Target, a DZANK-type domain-containing protein from Bacillota: MIYDDGFAMDVNLRVTQCPKCGNEQFSNEAEFCRICGVSLYNLCEGEDIYDYNGKFDHHEEHKNSGNARFCEKCGRPTYFFKEAFLLPYDDVREEYVERYLKANPTAISGNTVMVLTGVSDDNDDLPF

Starting minibinder, 64 residues: NHHSSGGGPSARARRAEERRRILDRIASNQFLLARAEANYDGSEVSLRRIRRPKRIIRYLARQL

Modelled complex:
Amino acid sequence: MIYDDGFAMDVNLRVTQCPKCGNEQFSNEAEFCRICGVSLYNLCEGEDIYDYNGKFDHHEEHKNSGNARFCEKCGRPTYFFKEAFLLPYDDVREEYVERYLKANPTAISGNTVMVLTGVSDDNDDLPF
Amino acid sequence: NHHSSGGGPSARARRAEERRRILDRIASNQFLLARAEANYDGSEVSLRRIRRPKRIIRYLARQL
């Protein structure tokens, strides 16, 4: 997996270390870091849900994994991405290609670079 | 580059504020990196804690 730069999570999708300040001491019910105040959950922006009359009903947010830039359920940006705790995927992919090319100096074709930066059968097989 | 920062005073102030935010994020990630290196134990989690701030610092430095 080339997008392996996510935050480690417990079974409830709470980080085990604060993504901003590195604090690891949380009370059992903590939702925010008591040192720097950031959320310990990677909640998406979510969506406002309206009833059939067009009146506001509720706001729906979802917990996401520690590497998620966008919500797997609604597609909206996640908190960790908006707070820049996670890099845009393009930048992670560029570093992955850079490391591959450095380790494989004969792989310099434009098509080879496209395969490494796009969908590739050997994404999971690349060293790094 | 000073003369390529062109706009009026409010544009210059916005760019200066953006630069300060970038420097603050670099400093925060430098702290996380130092902590992660000191606590490295060979696990995949500890490796990710080193790798991630390094990538972020490099990315942010390019924005300056």
């Amino acid at each position: 997996m080339i997008y392996d730069d996510g935050f480690a999570m417990d079974v409830n999708l709470r980080v085990t270390q604060c993504p901003k300040c590195g604090n690891e001491q949380f009370s059992n019910e903590a939702e925010f870091c008591r040192i720097c105040g950031v959320s310990l959950y990677n909640l998406c922006e979510g969506e406002d849900i309206y009833d059939y009359n067009g009146k506001f009903d509720h706001h729906e947010e979802h917990k996401n994994s520690g590497n998620a830039r966008f919500c797997e359920k609604c597609g909206r940006p996640t908190y960790f991405f908006k707070e820049a705790f996670l890099l845009p995927y393009d930048d992670v992919r560029e570093e992955y290609v850079e490391r591959y090319l450095k380790a494989n100096p004969t792989a310099i074709s434009g098509n080879t670079v496209m395969v490494l930066t796009g969908v590739s059968d050997d994404n999971d097989d690349l060293p790094f | 580059n000073h003369h390529s920062s062109g706009g009026g005073p409010s544009a210059r102030a916005r760019r200066a504020e953006e630069r300060r935010r970038i420097l603050d994020r670099i400093a925060s990630n430098q702290f996380l990196l130092a902590r992660a290196e000191a606590n490295y134990d060979g696990s995949e989690v500890s490796l990710r804690r080193i790798r991630r701030p390094k990538r972020i610092i490099r990315y942010l430095a390019r924005q300056l």

The binder laid two helices against a largely loop-built site. Its first helix faced the target's Lys20 to Glu24 stretch and Ala84. Its arginine-rich second helix ran past the target's Asp4 to Ala8, Thr16, Gln17 and Leu87, toward an acidic helix bearing Asp91 and Glu95. All structures and binding effects here were predicted from modelled interfaces, not measured. Each design made substitutions in the parent sequence, the best binder up to that point, and was compared with it.

The first design, Arg49Gln, was predicted to bind far worse. On the second helix, Arg49 had hydrogen-bonded to the target's Thr16 and Gln17 and rested against the latter. Glutamine is shorter and uncharged, and with it no reliable binding pose emerged.

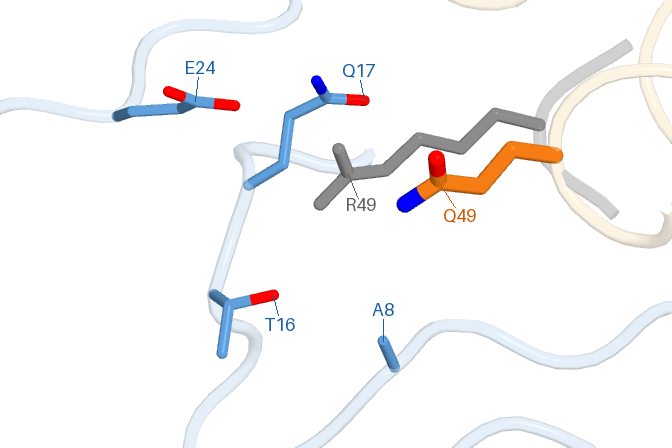
Arg49Gln, with the old side chain in gray, the new one in orange, and target residues Ala8, Thr16, Gln17 and Glu24 in blue. Each close-up shows one of several predicted models, with close polar atoms joined by dashes; a bond that most other predictions lack is treated as absent in the text.

Arg25Thr with Arg52Met was predicted to impair binding. Arg25, on the first helix, had hydrogen-bonded to the backbone of target Ala84. Arg52, on the second, had done the same with Asp5 and Gly6 while lying against Phe7. The pair left the pose uncertain, and either loss could have been responsible.

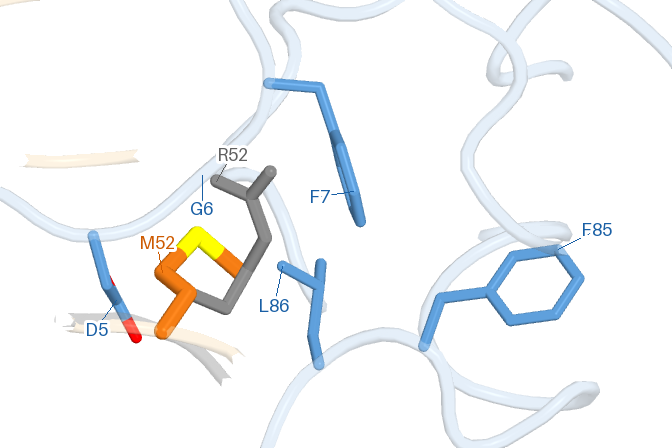
Arg52Met beside target Asp5, Gly6 and Phe7.

For Arg35Gln, on the first helix, the predicted effect was positive. Glutamine gave up a salt bridge to target Glu24 but kept the hydrogen bond to the Gly22 backbone and settled against that residue. A compact amide apparently suited this loop without needing a charge. This design became the parent sequence.

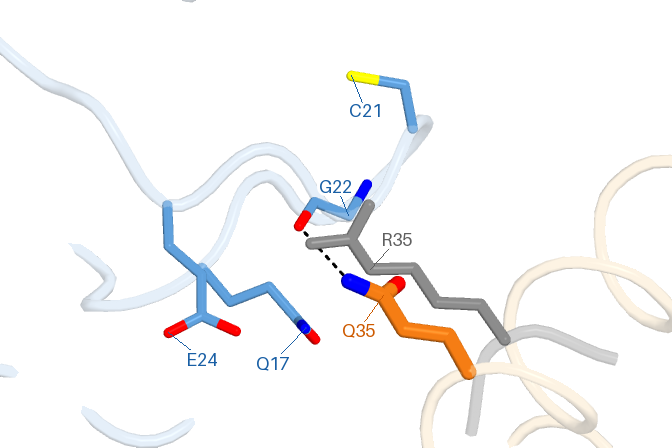
Arg35Gln with target Gln17, Gly22 and Glu24.

Combining Arg25Tyr and Arg52Ser was predicted to impair binding severely. No dependable pose remained, perhaps because neither a rigid phenol nor a short serine could reproduce the arginines' hydrogen bonds to the target backbone.

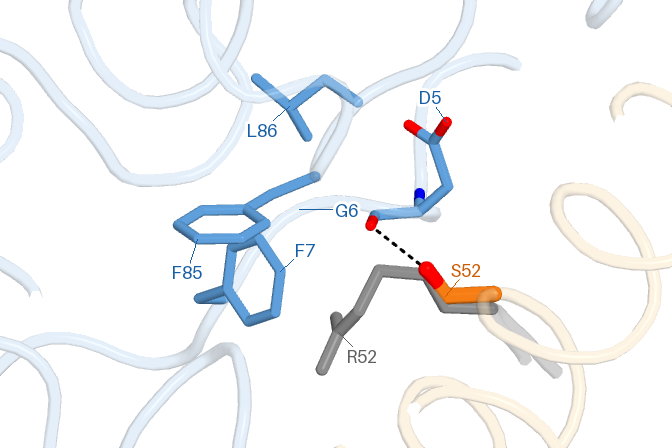
Arg52Ser near target Asp5, Gly6 and Phe7.

Phe31Tyr left predicted binding about the same. Both rings only grazed target Cys21 from the first helix, so the added hydroxyl seemed to offer little. The binder's Gln35 stopped resting against Gly22, and the substitution was not kept.

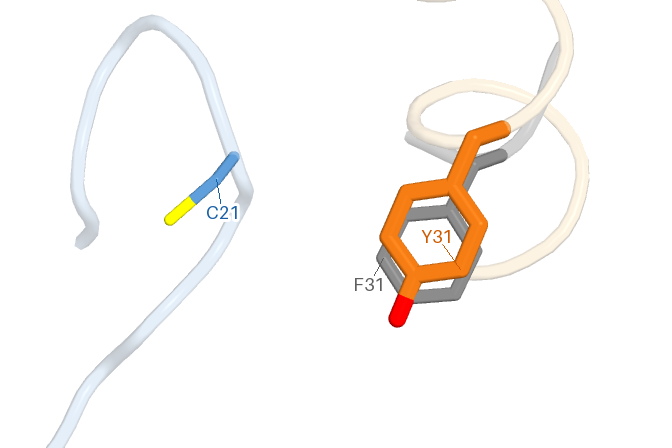
Phe31Tyr next to target Cys21.

Arg48Gln together with Tyr59Arg, both on the second helix, was predicted to improve binding. Where Arg48 had leaned on target Asp4, glutamine hydrogen-bonded to its backbone. Arg59 retained tyrosine's contacts with target Leu87 and Asp91, reached Glu94 and Glu95, and formed salt bridges with Glu94 and Glu98. A long cation plausibly suited that acidic helix, though credit could not be divided between the substitutions. Both entered the parent sequence.

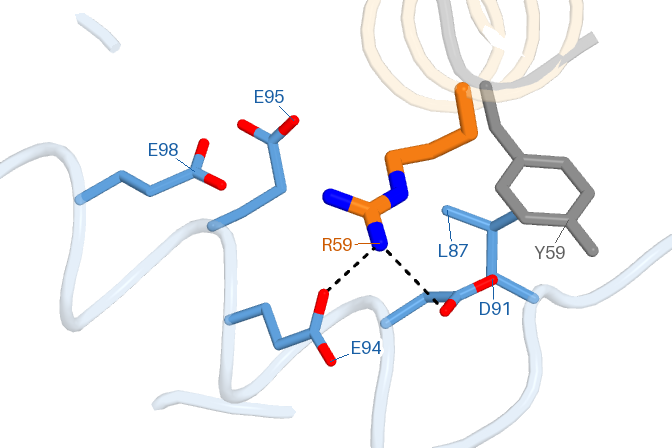
Tyr59Arg among target Leu87, Asp91, Glu94, Glu95 and Glu98.

Arg49Glu had a strongly negative predicted effect. In this parent, Arg49 made a salt bridge with target Glu24 in addition to its Thr16 and Gln17 contacts. Reversing the charge probably turned attraction into repulsion, and the binder could not be placed with confidence.

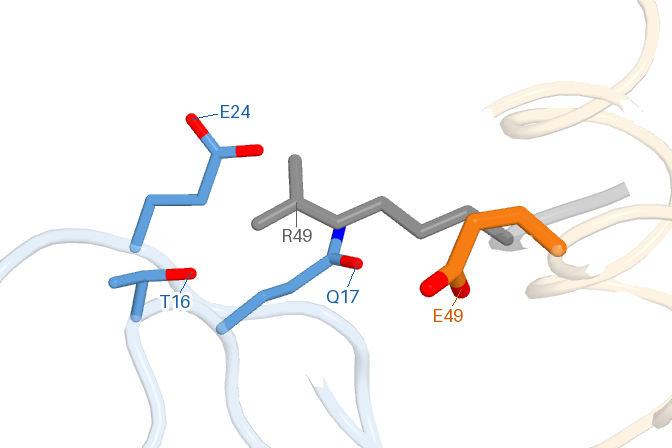
Arg49Glu facing target Thr16, Gln17 and Glu24.

The design pairing Arg49Gln with Arg51Asn was predicted to bind worse. Gln49 lost the arginine's partners and merely brushed target Gly6 and Ala8. Nearby, Arg51 had only skimmed target Asp4 and Pro127, and asparagine found no lasting contact. The binder's Ser28 gained a hydrogen bond to the Lys20 backbone, while its Leu32 and Arg59 slipped off Cys21 and Glu95, respectively. Given the earlier results, position 49 was the likelier cause.

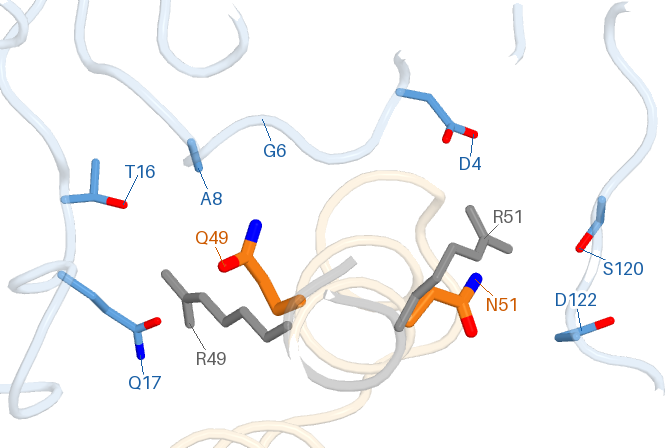
Arg49Gln and Arg51Asn, with target Asp4, Gly6, Ala8, Thr16 and Gln17.

With Arg49Ser, the binder was predicted to bind much worse. Serine held no persistent contact with the target, and the binder's Arg59 lost its salt bridge to Glu98. New hydrogen bonds from Ser28 to the target's Lys20 backbone and from Gln35 to its Gln17 did not compensate. Position 49 seemed to need arginine's reach and positive charge.

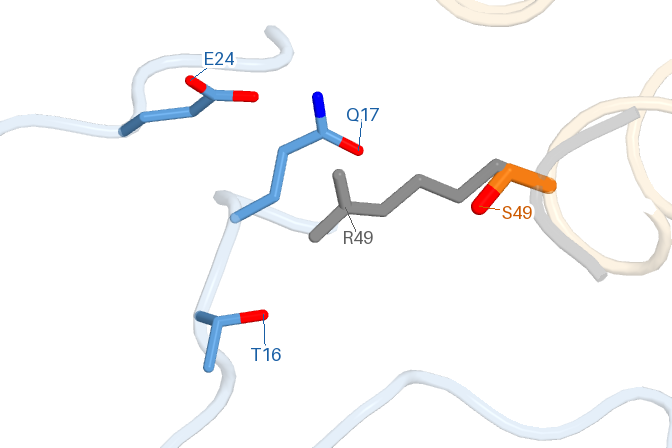
Arg49Ser with target Thr16, Gln17 and Glu24.

Phe31Ile plus Gln35Arg was predicted to impair binding sharply. Isoleucine grazed target Cys21 as phenylalanine had, and arginine kept glutamine's Gly22 contacts without recovering the original Glu24 salt bridge. Farther away, the binder's Arg59 let go of Glu98. The direction agreed with the earlier preference for Gln35, but these small contact changes hardly explained the size.

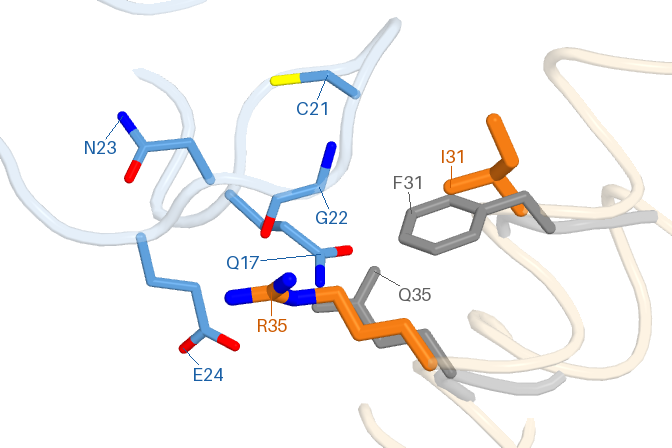
Gln35Arg and Phe31Ile alongside target Cys21, Gly22 and Glu24.

The predicted effect of Leu32Gln was large and negative. From the first helix, leucine had nestled against target Lys20 and Cys21. A polar amide left no trustworthy pose, suggesting that this spot relied on hydrophobic contact with the cysteine and the lysine's carbon chain.

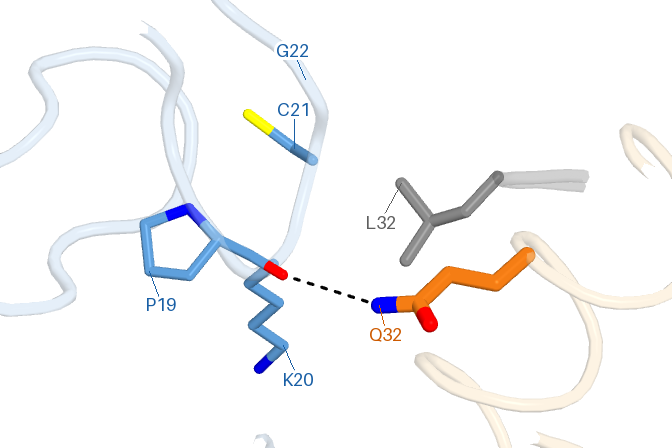
Leu32Gln by target Pro19, Lys20, Cys21 and Gly22.

A design carrying Leu32Phe and Arg52Asp was predicted to bind far worse. Phenylalanine may have been too bulky against target Lys20 and Cys21. Aspartate could not donate Arg52's hydrogen bonds and brought negative charge toward an acidic target loop. The pose became unreliable, with neither explanation tested separately.

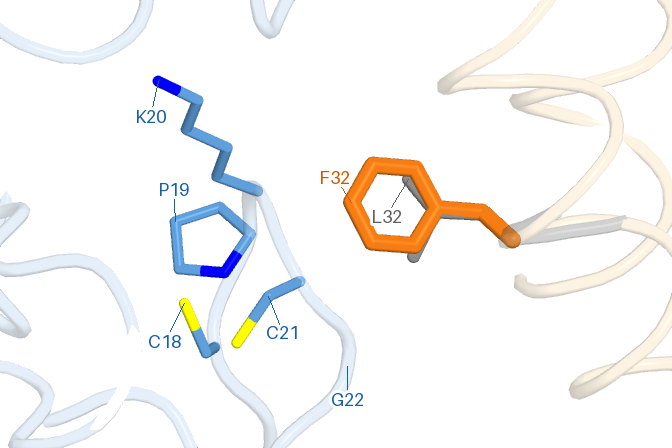
Leu32Phe overlaid on the parent's pose, with target Cys18 to Gly22.

Ile50Met and Ile56Leu, both on the second helix, were together predicted to impair binding greatly. Position 50 stayed clear of the target, and leucine at 56 still lay against target Leu87. The only contact lost was between the binder's Arg59 and Glu95, so the drop was largely unexplained.

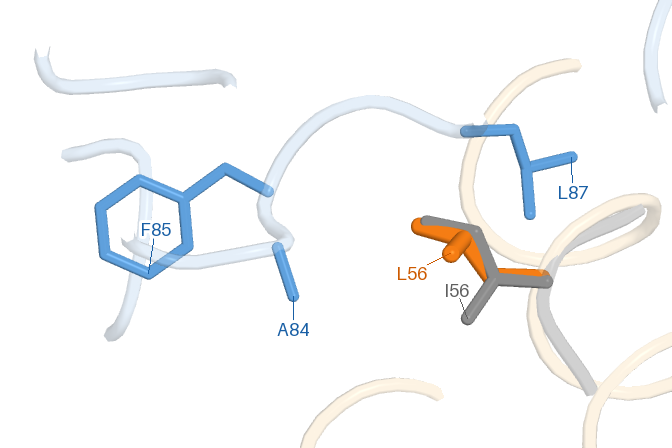
Ile56Leu near target Ala84, Phe85 and Leu87.

Arg25Lys with Tyr40Asn made little difference to predicted binding. Lysine lost the hydrogen bond to target Ala84 and only brushed it, while position 40, in the binder's connecting loop, had no regular partner either way. The binder's Arg51 gained a hydrogen bond to the Asp4 backbone. The Ala84 bond thus looked dispensable, and the parent sequence stayed unchanged.

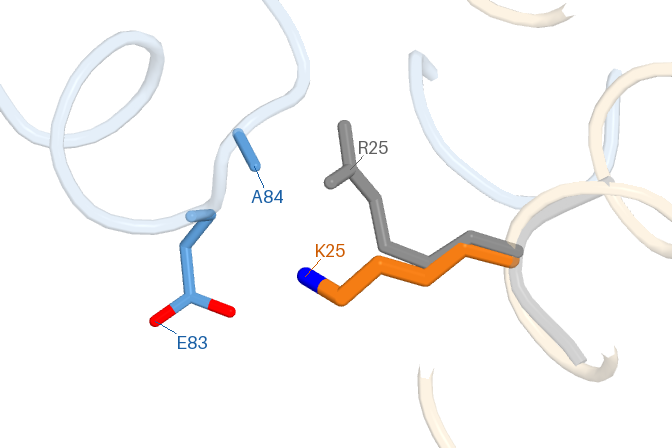
Arg25Lys beside target Glu83 and Ala84.

For Lys54Ile with Ile56Gln, the predicted effect was strongly negative. On the second helix, Lys54 had formed a salt bridge with Asp125 near the target's C-terminus, and Ile56 had rested on Leu87. The pair removed a charge from an acidic partner and put an amide against a hydrophobic one. Either might explain why no credible pose remained.

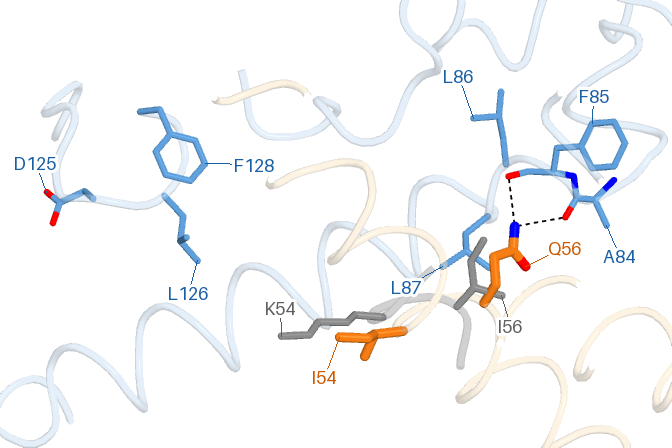
Ile56Gln and Lys54Ile, with target Leu87 and Asp125.

Arg52Tyr combined with Arg62Glu was predicted to bind much worse. Tyrosine probably could not match Arg52's hold on the target's Asp5 and Gly6 backbone. At the end of the second helix, glutamate replaced Arg62's salt bridge to target Glu98 with a like charge. The resulting pose was too uncertain to separate these effects.

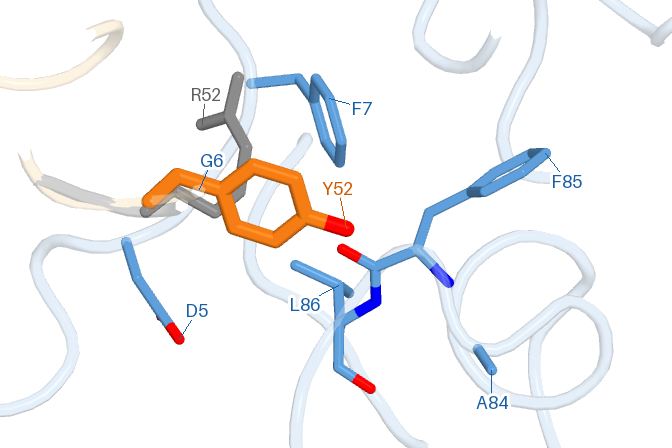
Arg52Tyr overlaid on the parent's pose, with target Asp5, Gly6 and Phe7.

Ile50Val with Arg55Pro was predicted to improve binding. Position 50 still had no stable contact, while proline traded Arg55's salt bridge to target Asp4 for close contact with Leu87 and Glu95. The pose shifted, and the binder's Asp24 gained a salt bridge to Lys20, its Ser28 a hydrogen bond to the Lys20 backbone, and its Arg59 a contact with Pro88. Lost were the links from binder Arg25 to the Ala84 backbone, Leu32 to Cys21 and Arg59 to Glu94. Proline can bend a helix and may have reseated this one, but it was never tested alone. Both substitutions were kept.

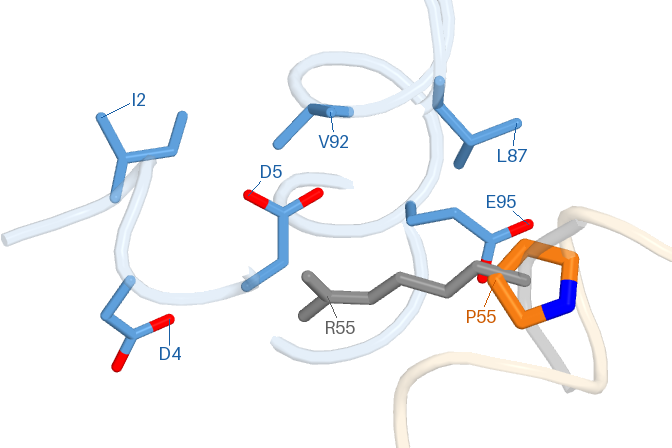
Arg55Pro with target Asp4, Leu87 and Glu95.

That design was the best overall, carrying Arg35Gln, Arg48Gln, Ile50Val, Arg55Pro and Tyr59Arg. It had a confidently modelled interface and was predicted to bind far better than the starting binder.

Final sequence: NHHSSGGGPSARARRAEERRRILDRIASNQFLLAQAEANYDGSEVSLQRVRRPKPIIRRLARQL

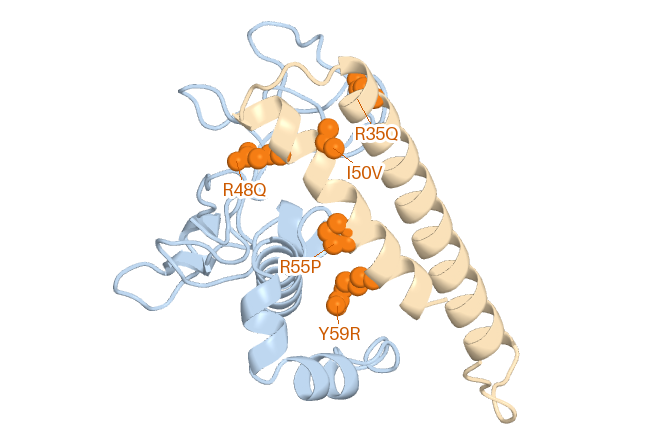
The final complex, with the target in pale blue, the binder in pale orange and side chains that differ from the start as orange spheres.

For this target, the predictions most clearly favored arginine at binder position 49, reaching the target's Thr16, Gln17 and Glu24. On the first helix, they favored hydrophobic leucine at 32 against target Lys20, and neutral glutamine at 35 for the Gly22 backbone.

Evidence from paired substitutions was less direct. It supported keeping the binder's Arg52 for the target's Asp5 to Phe7 loop and Ile56 for its Leu87. It also favored a hydrogen-bonding glutamine at 48 by target Asp4, a compact proline at 55 against Leu87, and arginine at 59 toward the acidic helix, where the binder's Arg58 also paired with Glu95.

The predictions argued against shorter neutral or acidic side chains at 49 and a polar amide at 32, and more tentatively against replacing Arg52 or Ile56 or placing acids at 52 and 62. Although the site was acidic, they did not favor arginine everywhere: each improved design removed one, and the best relied on backbone hydrogen bonds and nonpolar contacts as well as salt bridges.